# Substitutions in a minibinder against an Actinomycetes DNA-binding protein

The target was a DNA-binding protein from Actinomycetes.

Target sequence: MTGTPVSRSRQPLPEPVATPQTAPYWEMAAAGVLALRRCSSCSAAFHGAVDCCPECGSGATGWFAASGRARLYSYVIVHRGEGGFTERTPYAVAVVELEEGPRMLTGISGIEPTPESLVLDMPLQVAFEKRGGYALPVFAPAEGVQG

Starting minibinder: RRRSLRVAAAPPGRYPVTIRTKNFAVDLEFEVASPGEVREEVPEELFEDPEAFEALALALRYAELGFQ

A model of the two together, with the target as the first chain:
Amino acid sequence: MTGTPVSRSRQPLPEPVATPQTAPYWEMAAAGVLALRRCSSCSAAFHGAVDCCPECGSGATGWFAASGRARLYSYVIVHRGEGGFTERTPYAVAVVELEEGPRMLTGISGIEPTPESLVLDMPLQVAFEKRGGYALPVFAPAEGVQG
Amino acid sequence: RRRSLRVAAAPPGRYPVTIRTKNFAVDLEFEVASPGEVREEVPEELFEDPEAFEALALALRYAELGFQ
């Protein structure tokens, strides 16, 4: 008898922990908006919990509302787990390239992720999934793309 | 060429994985024999694509995608 020991959502999914630096990202996500950062010195858009602009080093950065549009850059699918992962598969972790330029790691929703359904460079749109007290940005095929 | 991969682990089981990047495509099956660590021989190209490596590590840990 093989148990499905730690299978119900398994280890607690890490929840985001907002910091003063990242709080605006999560506040905007709760309002259904993907936030990106922009350097006021060089105008670079970027994503991430970094202290300074990755392009020029300036600390003069702020937040803006991103379009939520992206293209699929790459992905990894876990197709099938044994034991407790059966209820969570297939699932994907993807790199998406945002319309504004930055790339980010994200999950795929709104479609069963398969090599047939996930085409590199396909258009994606941000969606928000509840995770405890947070809305987590994830990406789904843009409206009207079903195959 | 292949190199050994270690990733902080998913629960025990077998994990068929599809990896697709602009630079390579591979299908692998990882076997986790005990909690805490995955060991598998993977194409060396994975280590030359840090975004693919990070995505695989997160997928196998079933980790929450957060701000990072």
């Amino acid at each position: 008898m093989t148990g499905t020991p730690v299978s119900r959502s398994r280890q607690p999914l890490p929840e985001p922990v907002a910091t003063p630096q990242t709080a605006p990202y999560w506040e905007m996500a709760a309002a259904g908006v993907l936030a990106l950062r922009r350097c006021s010195s060089c105008s670079a858009a970027f994503h991430g919990a970094v202290d300074c602009c990755p392009e020029c080093g300036s600390g003069a950065t702020g937040w803006f509302a991103a379009s939520g549009r992206a293209r699929l850059y790459s992905y990894v699918i876990v197709h099938r787990g044994e034991g407790g992962f059966t209820e969570r598969t297939p699932y994907a972790v993807a790199v998406v390239e945002l319309e504004e330029g930055p790339r980010m790691l994200t999950g795929i929703s709104g479609i069963e992720p398969t090599p047939e359904s996930l085409v590199l460079d396909m258009p994606l749109q941000v969606a928000f999934e509840k995770r405890g007290g947070y809305a987590l940005p994830v990406f789904a095929p843009a409206e009207g793309v079903q195959g | 060429r292949r190199r050994s991969l270690r990733v902080a682990a998913a629960p025990p089981g077998r994990y068929p994985v599809t990896i697709r990047t602009k630079n390579f495509a591979v299908d692998l099956e990882f076997e986790v024999a005990s909690p805490g660590e995955v060991r598998e021989e993977v194409p060396e190209e994975l280590f030359e694509d840090p975004e693919a490596f990070e995505a695989l590590a997160l997928a196998l840990r079933y980790a929450e995608l957060g701000f990072q």

All structures and binding effects here were computed, and none should be taken as an experimental measurement.

## Round 1: P16T, Y62W, E64Y

When P16T, Y62W and E64Y were introduced into the starting design, predicted binding improved. On the binder's first strand, T16 kept the backbone hydrogen bond to target H79 and added one to R80, plausibly because threonine has the backbone NH that proline lacks. In the binder's final loop, W62 extended its packing to target P14, F85 and R88. Y64 traded a salt bridge with target R131 for packing against V93, T106 and G107. All three substitutions went forward, with the credit shared, and this design became the current lead.

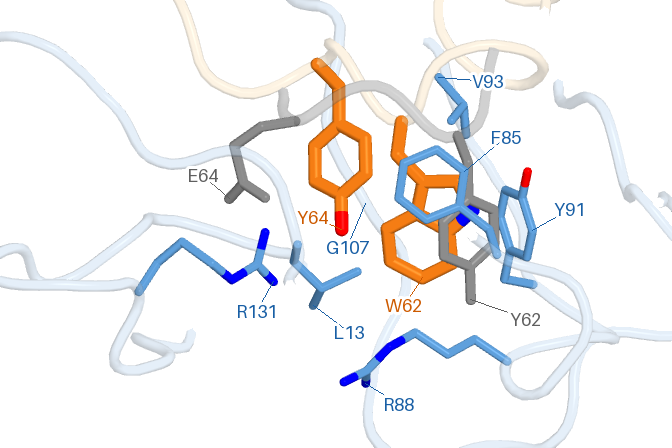
Y62W and E64Y near target F85, Y91, V93 and R131, with old side chains gray, new ones orange and target residues blue. The close-ups each come from a single predicted structure, whose polar contacts are dashed; the text follows the consensus of the predictions, so the two can differ.

## Round 2: G13V, A55V, R61W

Honestly, the G13V, A55V, R61W mutant looked like a step backward in the predictions. On the binder's second helix, V55 pressed against target Y75, V76 and V93, where alanine had made only light contact. Strand residue V13 met target G81, while helical W61 found no stable partner. The binder shifted and W62 lost target F85 and R88, so the added bulk may have disturbed the fit.

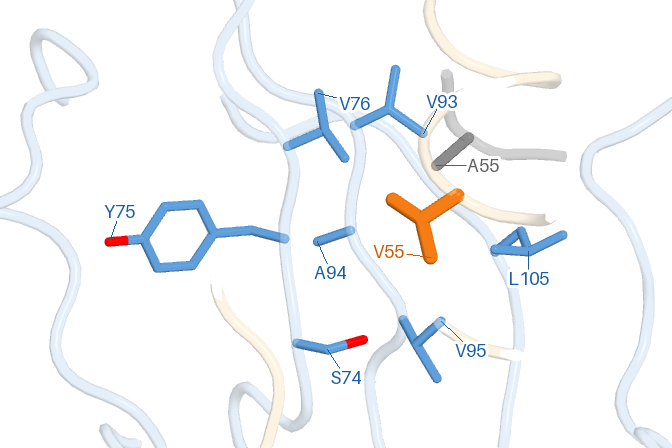
A55V near target Y75, V76 and V93, with the old binder overlaid on the new pose.

## Round 3: E51K, L56W, A59T

Next to the current lead, the E51K, L56W, A59T variant was predicted to bind far worse. All three sat on the second helix. K51 lost the salt bridge to target R103, offering a like charge instead. W56 gave up leucine's packing on target V76, and T59 touched V76 and V78 but lost the backbone hydrogen bond to Y91.

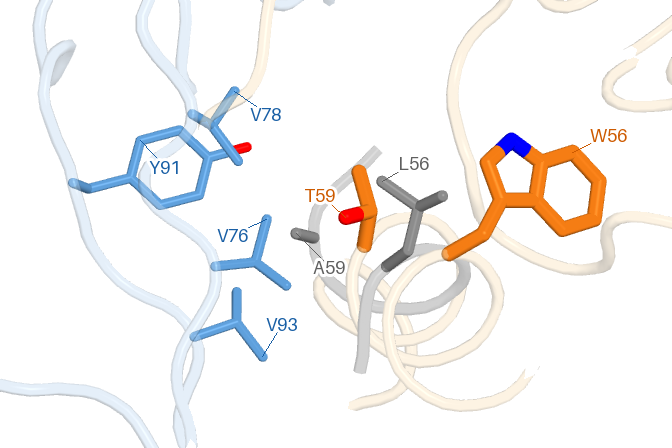
A59T and L56W near target V76, V78, Y91 and V93.

## Round 4: A59E, R61D, Q68N

Predicted affinity for the A59E, R61D, Q68N variant went down. E59 lost the hydrogen bond to target Y91 and lay against V93 and L105, greasy company for a carboxylate. D61 met target F85, and the binder's last residue still had no lasting contact. The lead stayed unchanged.

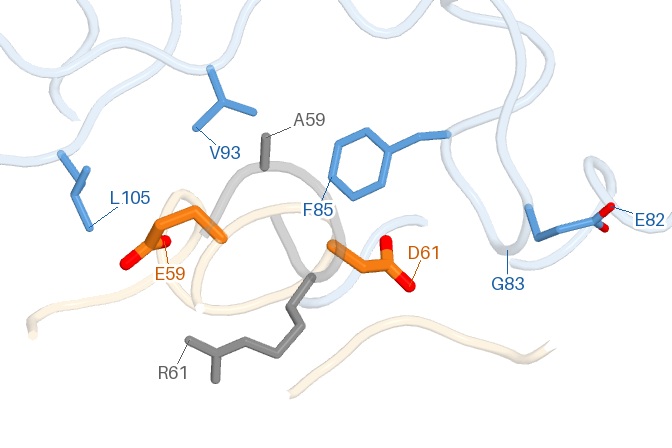
A59E and R61D near target F85, V93 and L105, with the old binder overlaid on the new pose.

## Round 5: T21V, E54L, A55E

Per the model, T21V, E54L and A55E together probably impaired recognition of the target severely. Just past the first strand, V21 touched target S74 as threonine had. On the helix, L54 lost target L105, despite being more hydrophobic. E55 hydrogen-bonded to target S74, but bringing a charge up against L105 may have cost more than that bond repaid.

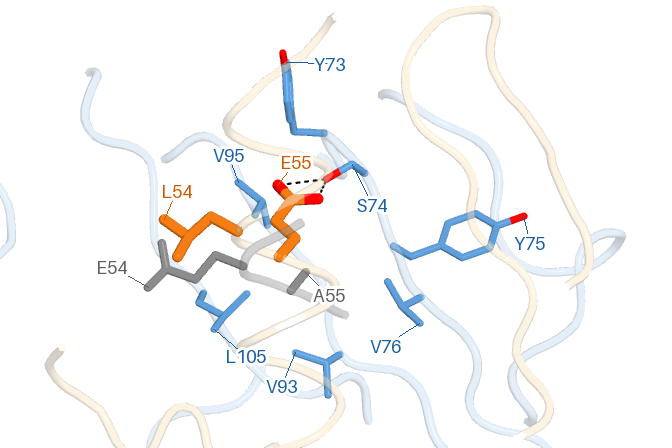
A55E and E54L near target S74, V93 and L105.

## Round 6: T21I, E51D, F67W

What T21I, E51D and F67W did to predicted binding was weaken it. The contacts hardly told us why. I21 still met target S74, D51 kept the salt bridge to R103, and W67, near the binder's tail end, occupied phenylalanine's site among target T22, Y25, H47, G48, A49 and W63. Binder W62 did lose target P14, but D49 gained a salt bridge to R103.

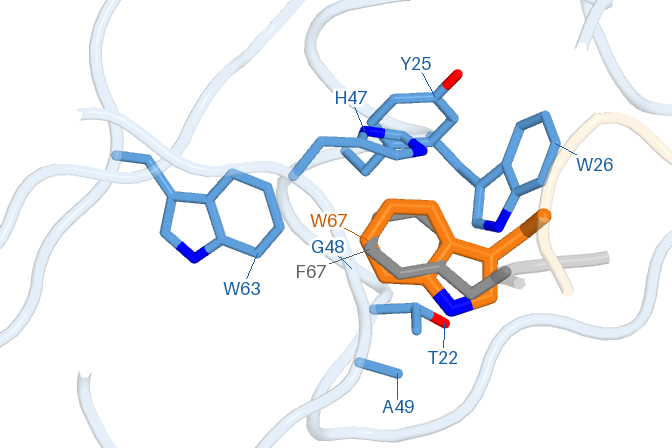
F67W among target T22, Y25, H47, G48, A49 and W63.

## Round 7: V17T, I19L, A59D

When V17T, I19L and A59D entered the current lead, predicted binding declined sharply. The model could not place the binder reliably, leaving no new contacts to interpret. Previously, strand residues V17 and I19 had covered target V78 and V76, and helical A59 had rested on V93. Adding polar groups to that hydrophobic patch was one plausible cause.

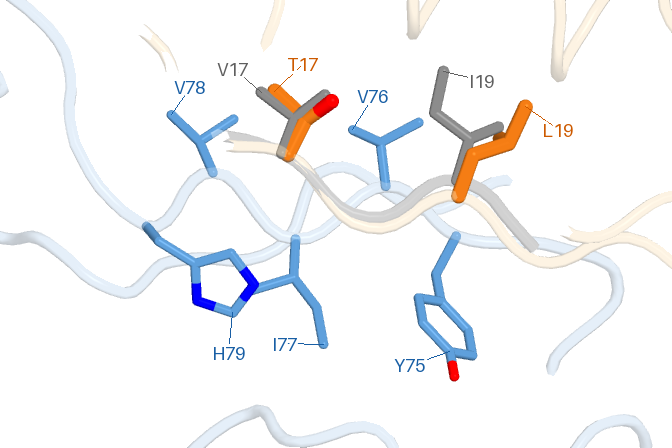
V17T and I19L with target V76, I77 and V78.

## Round 8: R14H, R20I, F67N

Honestly, the modelled R14H, R20I, F67N mutant looked like a long step backward. The strand changes seemed harmless: H14 removed a positive charge near target R80, and I20 kept the backbone pairing with Y75. But N67 left the site around target Y25 and H47 for P16, and the binder moved. Losing that aromatic anchor was a likely contributor.

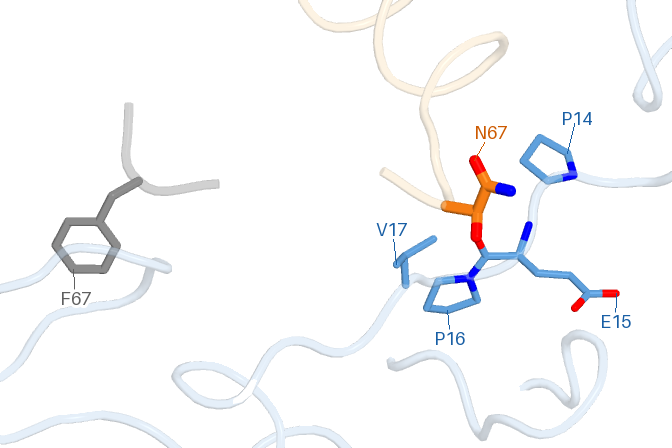
F67N near target P14, E15 and P16, with the old binder overlaid on the new pose.

## Round 9: S4P, A55L, L65E

Next to the current lead, the S4P, A55L, L65E variant was expected to bind worse. Position 4 made no stable contact either way. L55 reached target S74, Y75 and V76, but the binder shifted and its helix neighbors E51, E54 and L56 lost packing, suggesting crowding. In the tail, E65 only grazed target P14, whereas leucine had covered P14, E15, P16 and L136.

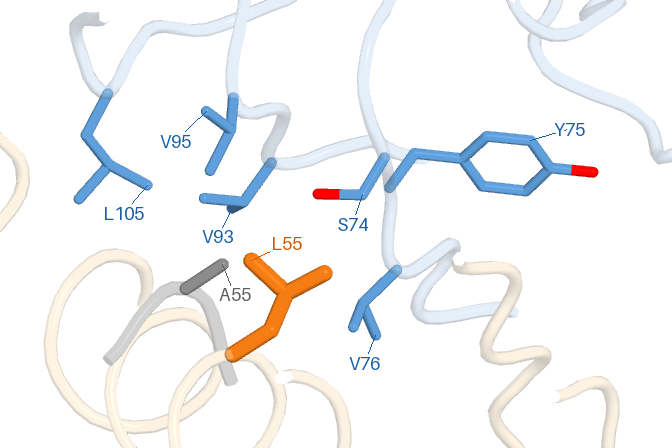
A55L near target S74, Y75 and V76.

## Round 10: R20W, L60R, F67G

Predicted affinity for the R20W, L60R, F67G variant dropped steeply, and no trustworthy binding arrangement emerged. In the lead, strand residue R20 had paired with target Y75, while helical L60 had only brushed Y91. Glycine at 67 removed the ring that had sat against target Y25 and H47. That fitted the anchor idea, though the other substitutions could also have hurt.

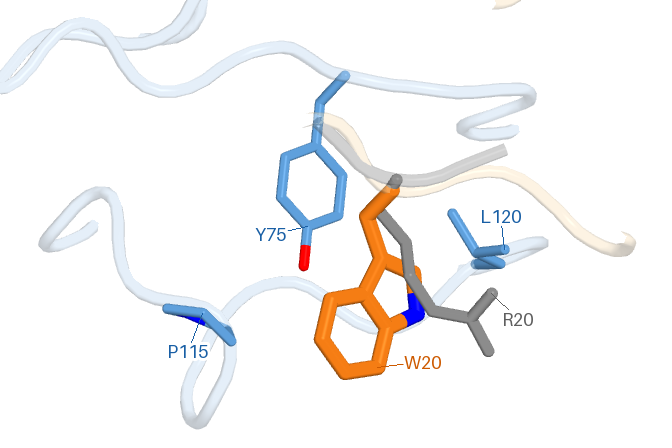
R20W with target Y75, P115 and L120.

## Round 11: V17L, W62Y, Y64E

Per the model, V17L, W62Y and Y64E probably impaired recognition of the target. L17 touched target V76 as well as V78, and the loop positions returned to their starting residues. Y62 lost target L13, P14 and R88, while E64 lost tyrosine's packing without recovering its salt bridge. The binder shifted too. This suggested that the larger loop aromatics had helped, although V17L clouded the comparison.

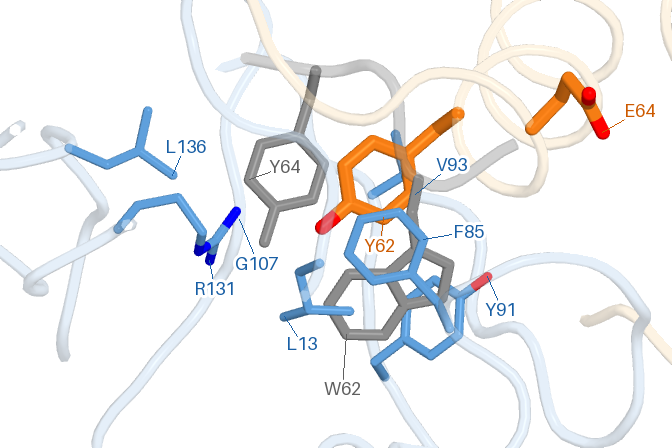
W62Y and Y64E near target F85, Y91, V93 and R131, among other residues.

## Round 12: P11R, K22R, A63P

What P11R, K22R and A63P did to predicted binding was strengthen it. Among these loop positions, R11 only skimmed the target, and R22 kept lysine's packing on target Y73 and salt bridge to D121. P63 nestled against target L13, F85 and Y91, where alanine had had no stable contact. Binder W62 gave up target L13, R88 and Y91, while Y64 gained a hydrogen bond to the L105 backbone. Proline may have both filled space and stiffened the loop, but its effect was not isolated. All three were carried forward as the new lead.

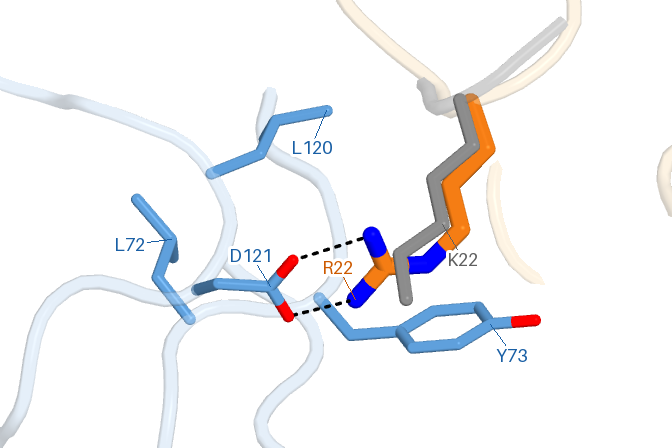
K22R near target Y73 and D121.

## Round 13: T16L, N23R, A55L

When T16L, N23R and A55L were put into the current lead, predicted binding fell markedly. L16 preserved the strand's hydrogen bonds, and loop position 23 remained without a partner. L55 spread over target S74, Y75, V93, A94 and V95, while binder E51 lost its salt bridge to R103. Again, a larger residue at 55 seemed to gain contacts at its neighbors' expense.

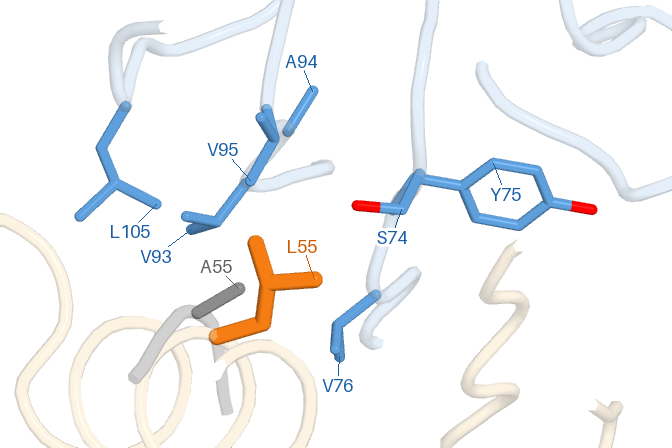
A55L near target S74, Y75, V93, A94 and V95.

## Round 14: R11F, E54D, A55E

Honestly, the R11F, E54D, A55E mutant looked like a setback for predicted binding. F11 gained packing on target E82 and F85, but the shorter D54 no longer reached L105. E55 left target V93 for V95 and L105, putting charge against nonpolar side chains. Binder R14 also lost its backbone hydrogen bond to target E82.

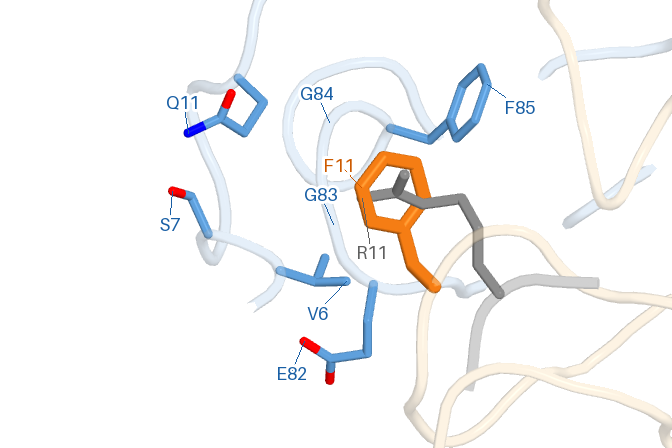
R11F near target E82 and F85.

## Round 15: R22M, Y64L, L65Y

Next to the current lead, the R22M, Y64L, L65Y variant bound far worse in the model. M22 stayed on target Y73 but, being neutral, lost the salt bridge to D121. L64 surrendered tyrosine's hydrogen bonds and its packing on target L105, T106, G107, L136 and V138. Both it and Y65 merely brushed target P14, so moving the aromatic ring one position along apparently could not replace it.

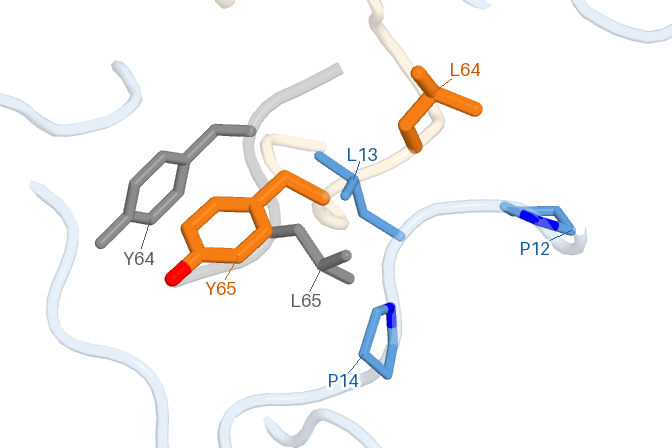
Y64L and L65Y near target P12, L13 and P14, with the old binder overlaid on the new pose.

## Round 16: I19W, E51Q, E54R

Predicted affinity for the I19W, E51Q, E54R variant went down a long way. W19 still met target V76, but its strand neighbor V17 lost V78. Q51 kept target V95 without the salt bridge to R103, and R54 scarcely reached L105. Making this helix face more positive near a target arginine was probably unfavorable.

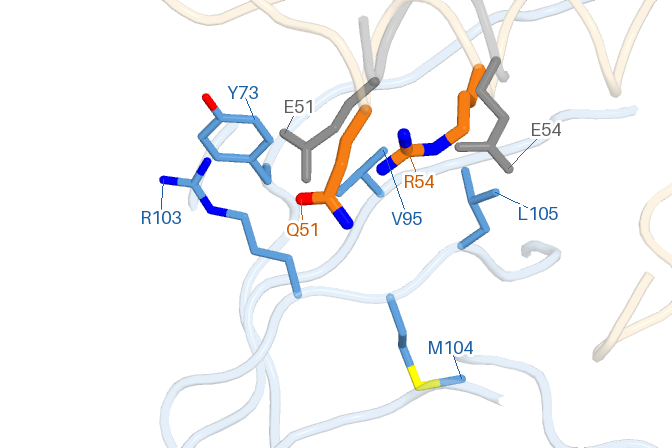
E51Q and E54R near target V95, R103 and L105.

## Round 17: E51I, L58I, P63E

Per the model, E51I, L58I and P63E probably weakened recognition of the target. I51 retained target V95 but could not pair with R103. Further along the helix, I58 kept target V93 and lost L105. E63 lost proline's packing on target L13, F85 and Y91, and binder Y64 lost its hydrogen bond to L105, consistent with proline having organized the loop.

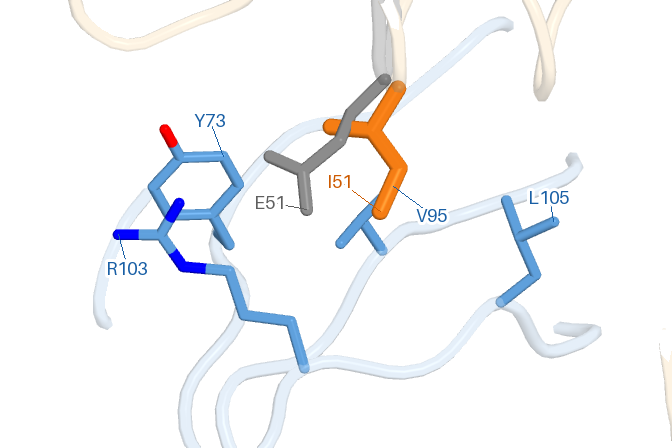
E51I near target V95 and R103.

## Round 18: E51L, L58I, Y64S

What E51L, L58I and Y64S did to expected binding was reduce it. L51 lay against target V95, R103 and L105, but without a salt bridge, and I58 again missed L105. Little S64 touched target F85 instead of tyrosine's broad site. The binder shifted, and its first strand lost contacts with target V78, G81 and E82.

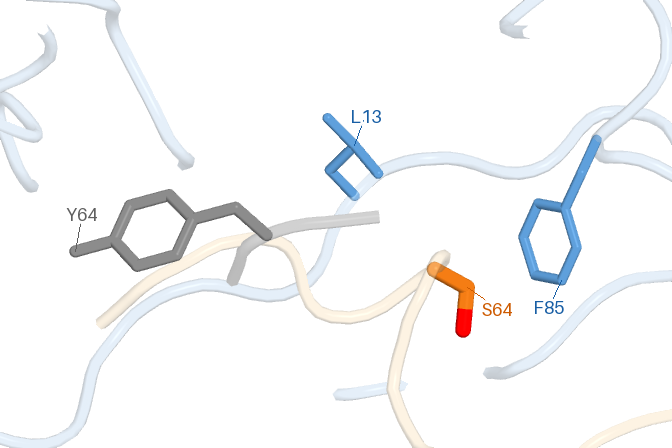
Y64S near target L13 and F85, with the old binder overlaid on the new pose.

## The final design

The best design overall came from round 12 and carried P11R, P16T, K22R, Y62W, A63P and E64Y. It was predicted to bind far better than the start, with a confidently modelled interface.

Final sequence: RRRSLRVAAARPGRYTVTIRTRNFAVDLEFEVASPGEVREEVPEELFEDPEAFEALALALRWPYLGFQ

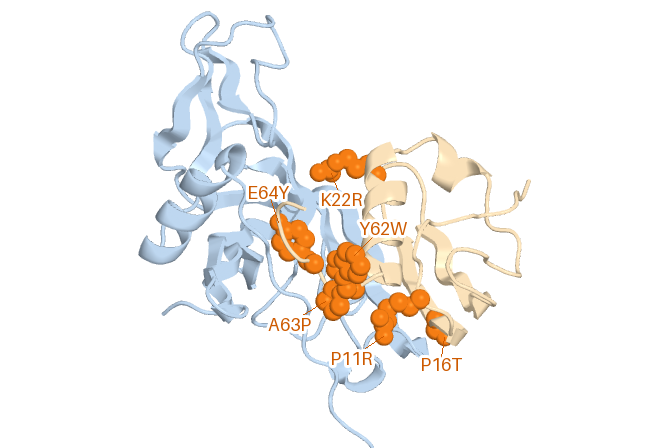
The whole final complex, with the target pale blue, the binder pale orange and side chains that differ from the start as orange spheres.

## What the target wants from a binder

Because substitutions came in groups, these preferences are inferences. The predictions favored a binder strand, residues 14 to 20, paired backbone to backbone with target Y75 to E82. That strand offered a backbone NH at 16 and branched hydrophobic residues at 17 and 19 for target V78 and V76, followed by a positive charge at 22 for D121.

On the binder's helix, they favored glutamate at 51 for target R103, glutamate at 54 to reach L105, leucines at 56 and 58 for V76, V93 and L105, and small alanines at 55 and 59 against V93. In the final loop, they favored W62 and P63 around target F85, tyrosine at 64 along L105 to G107, leucine at 65 over P14 to P16, and phenylalanine at 67 beside Y25 and H47.

The predictions argued against bulk or charge at 55 and 59, removing the acid at 51, and stripping the aromatic rings from 64 or 67. Extra contacts at one position were no guarantee of a better design, particularly when its neighbors lost theirs.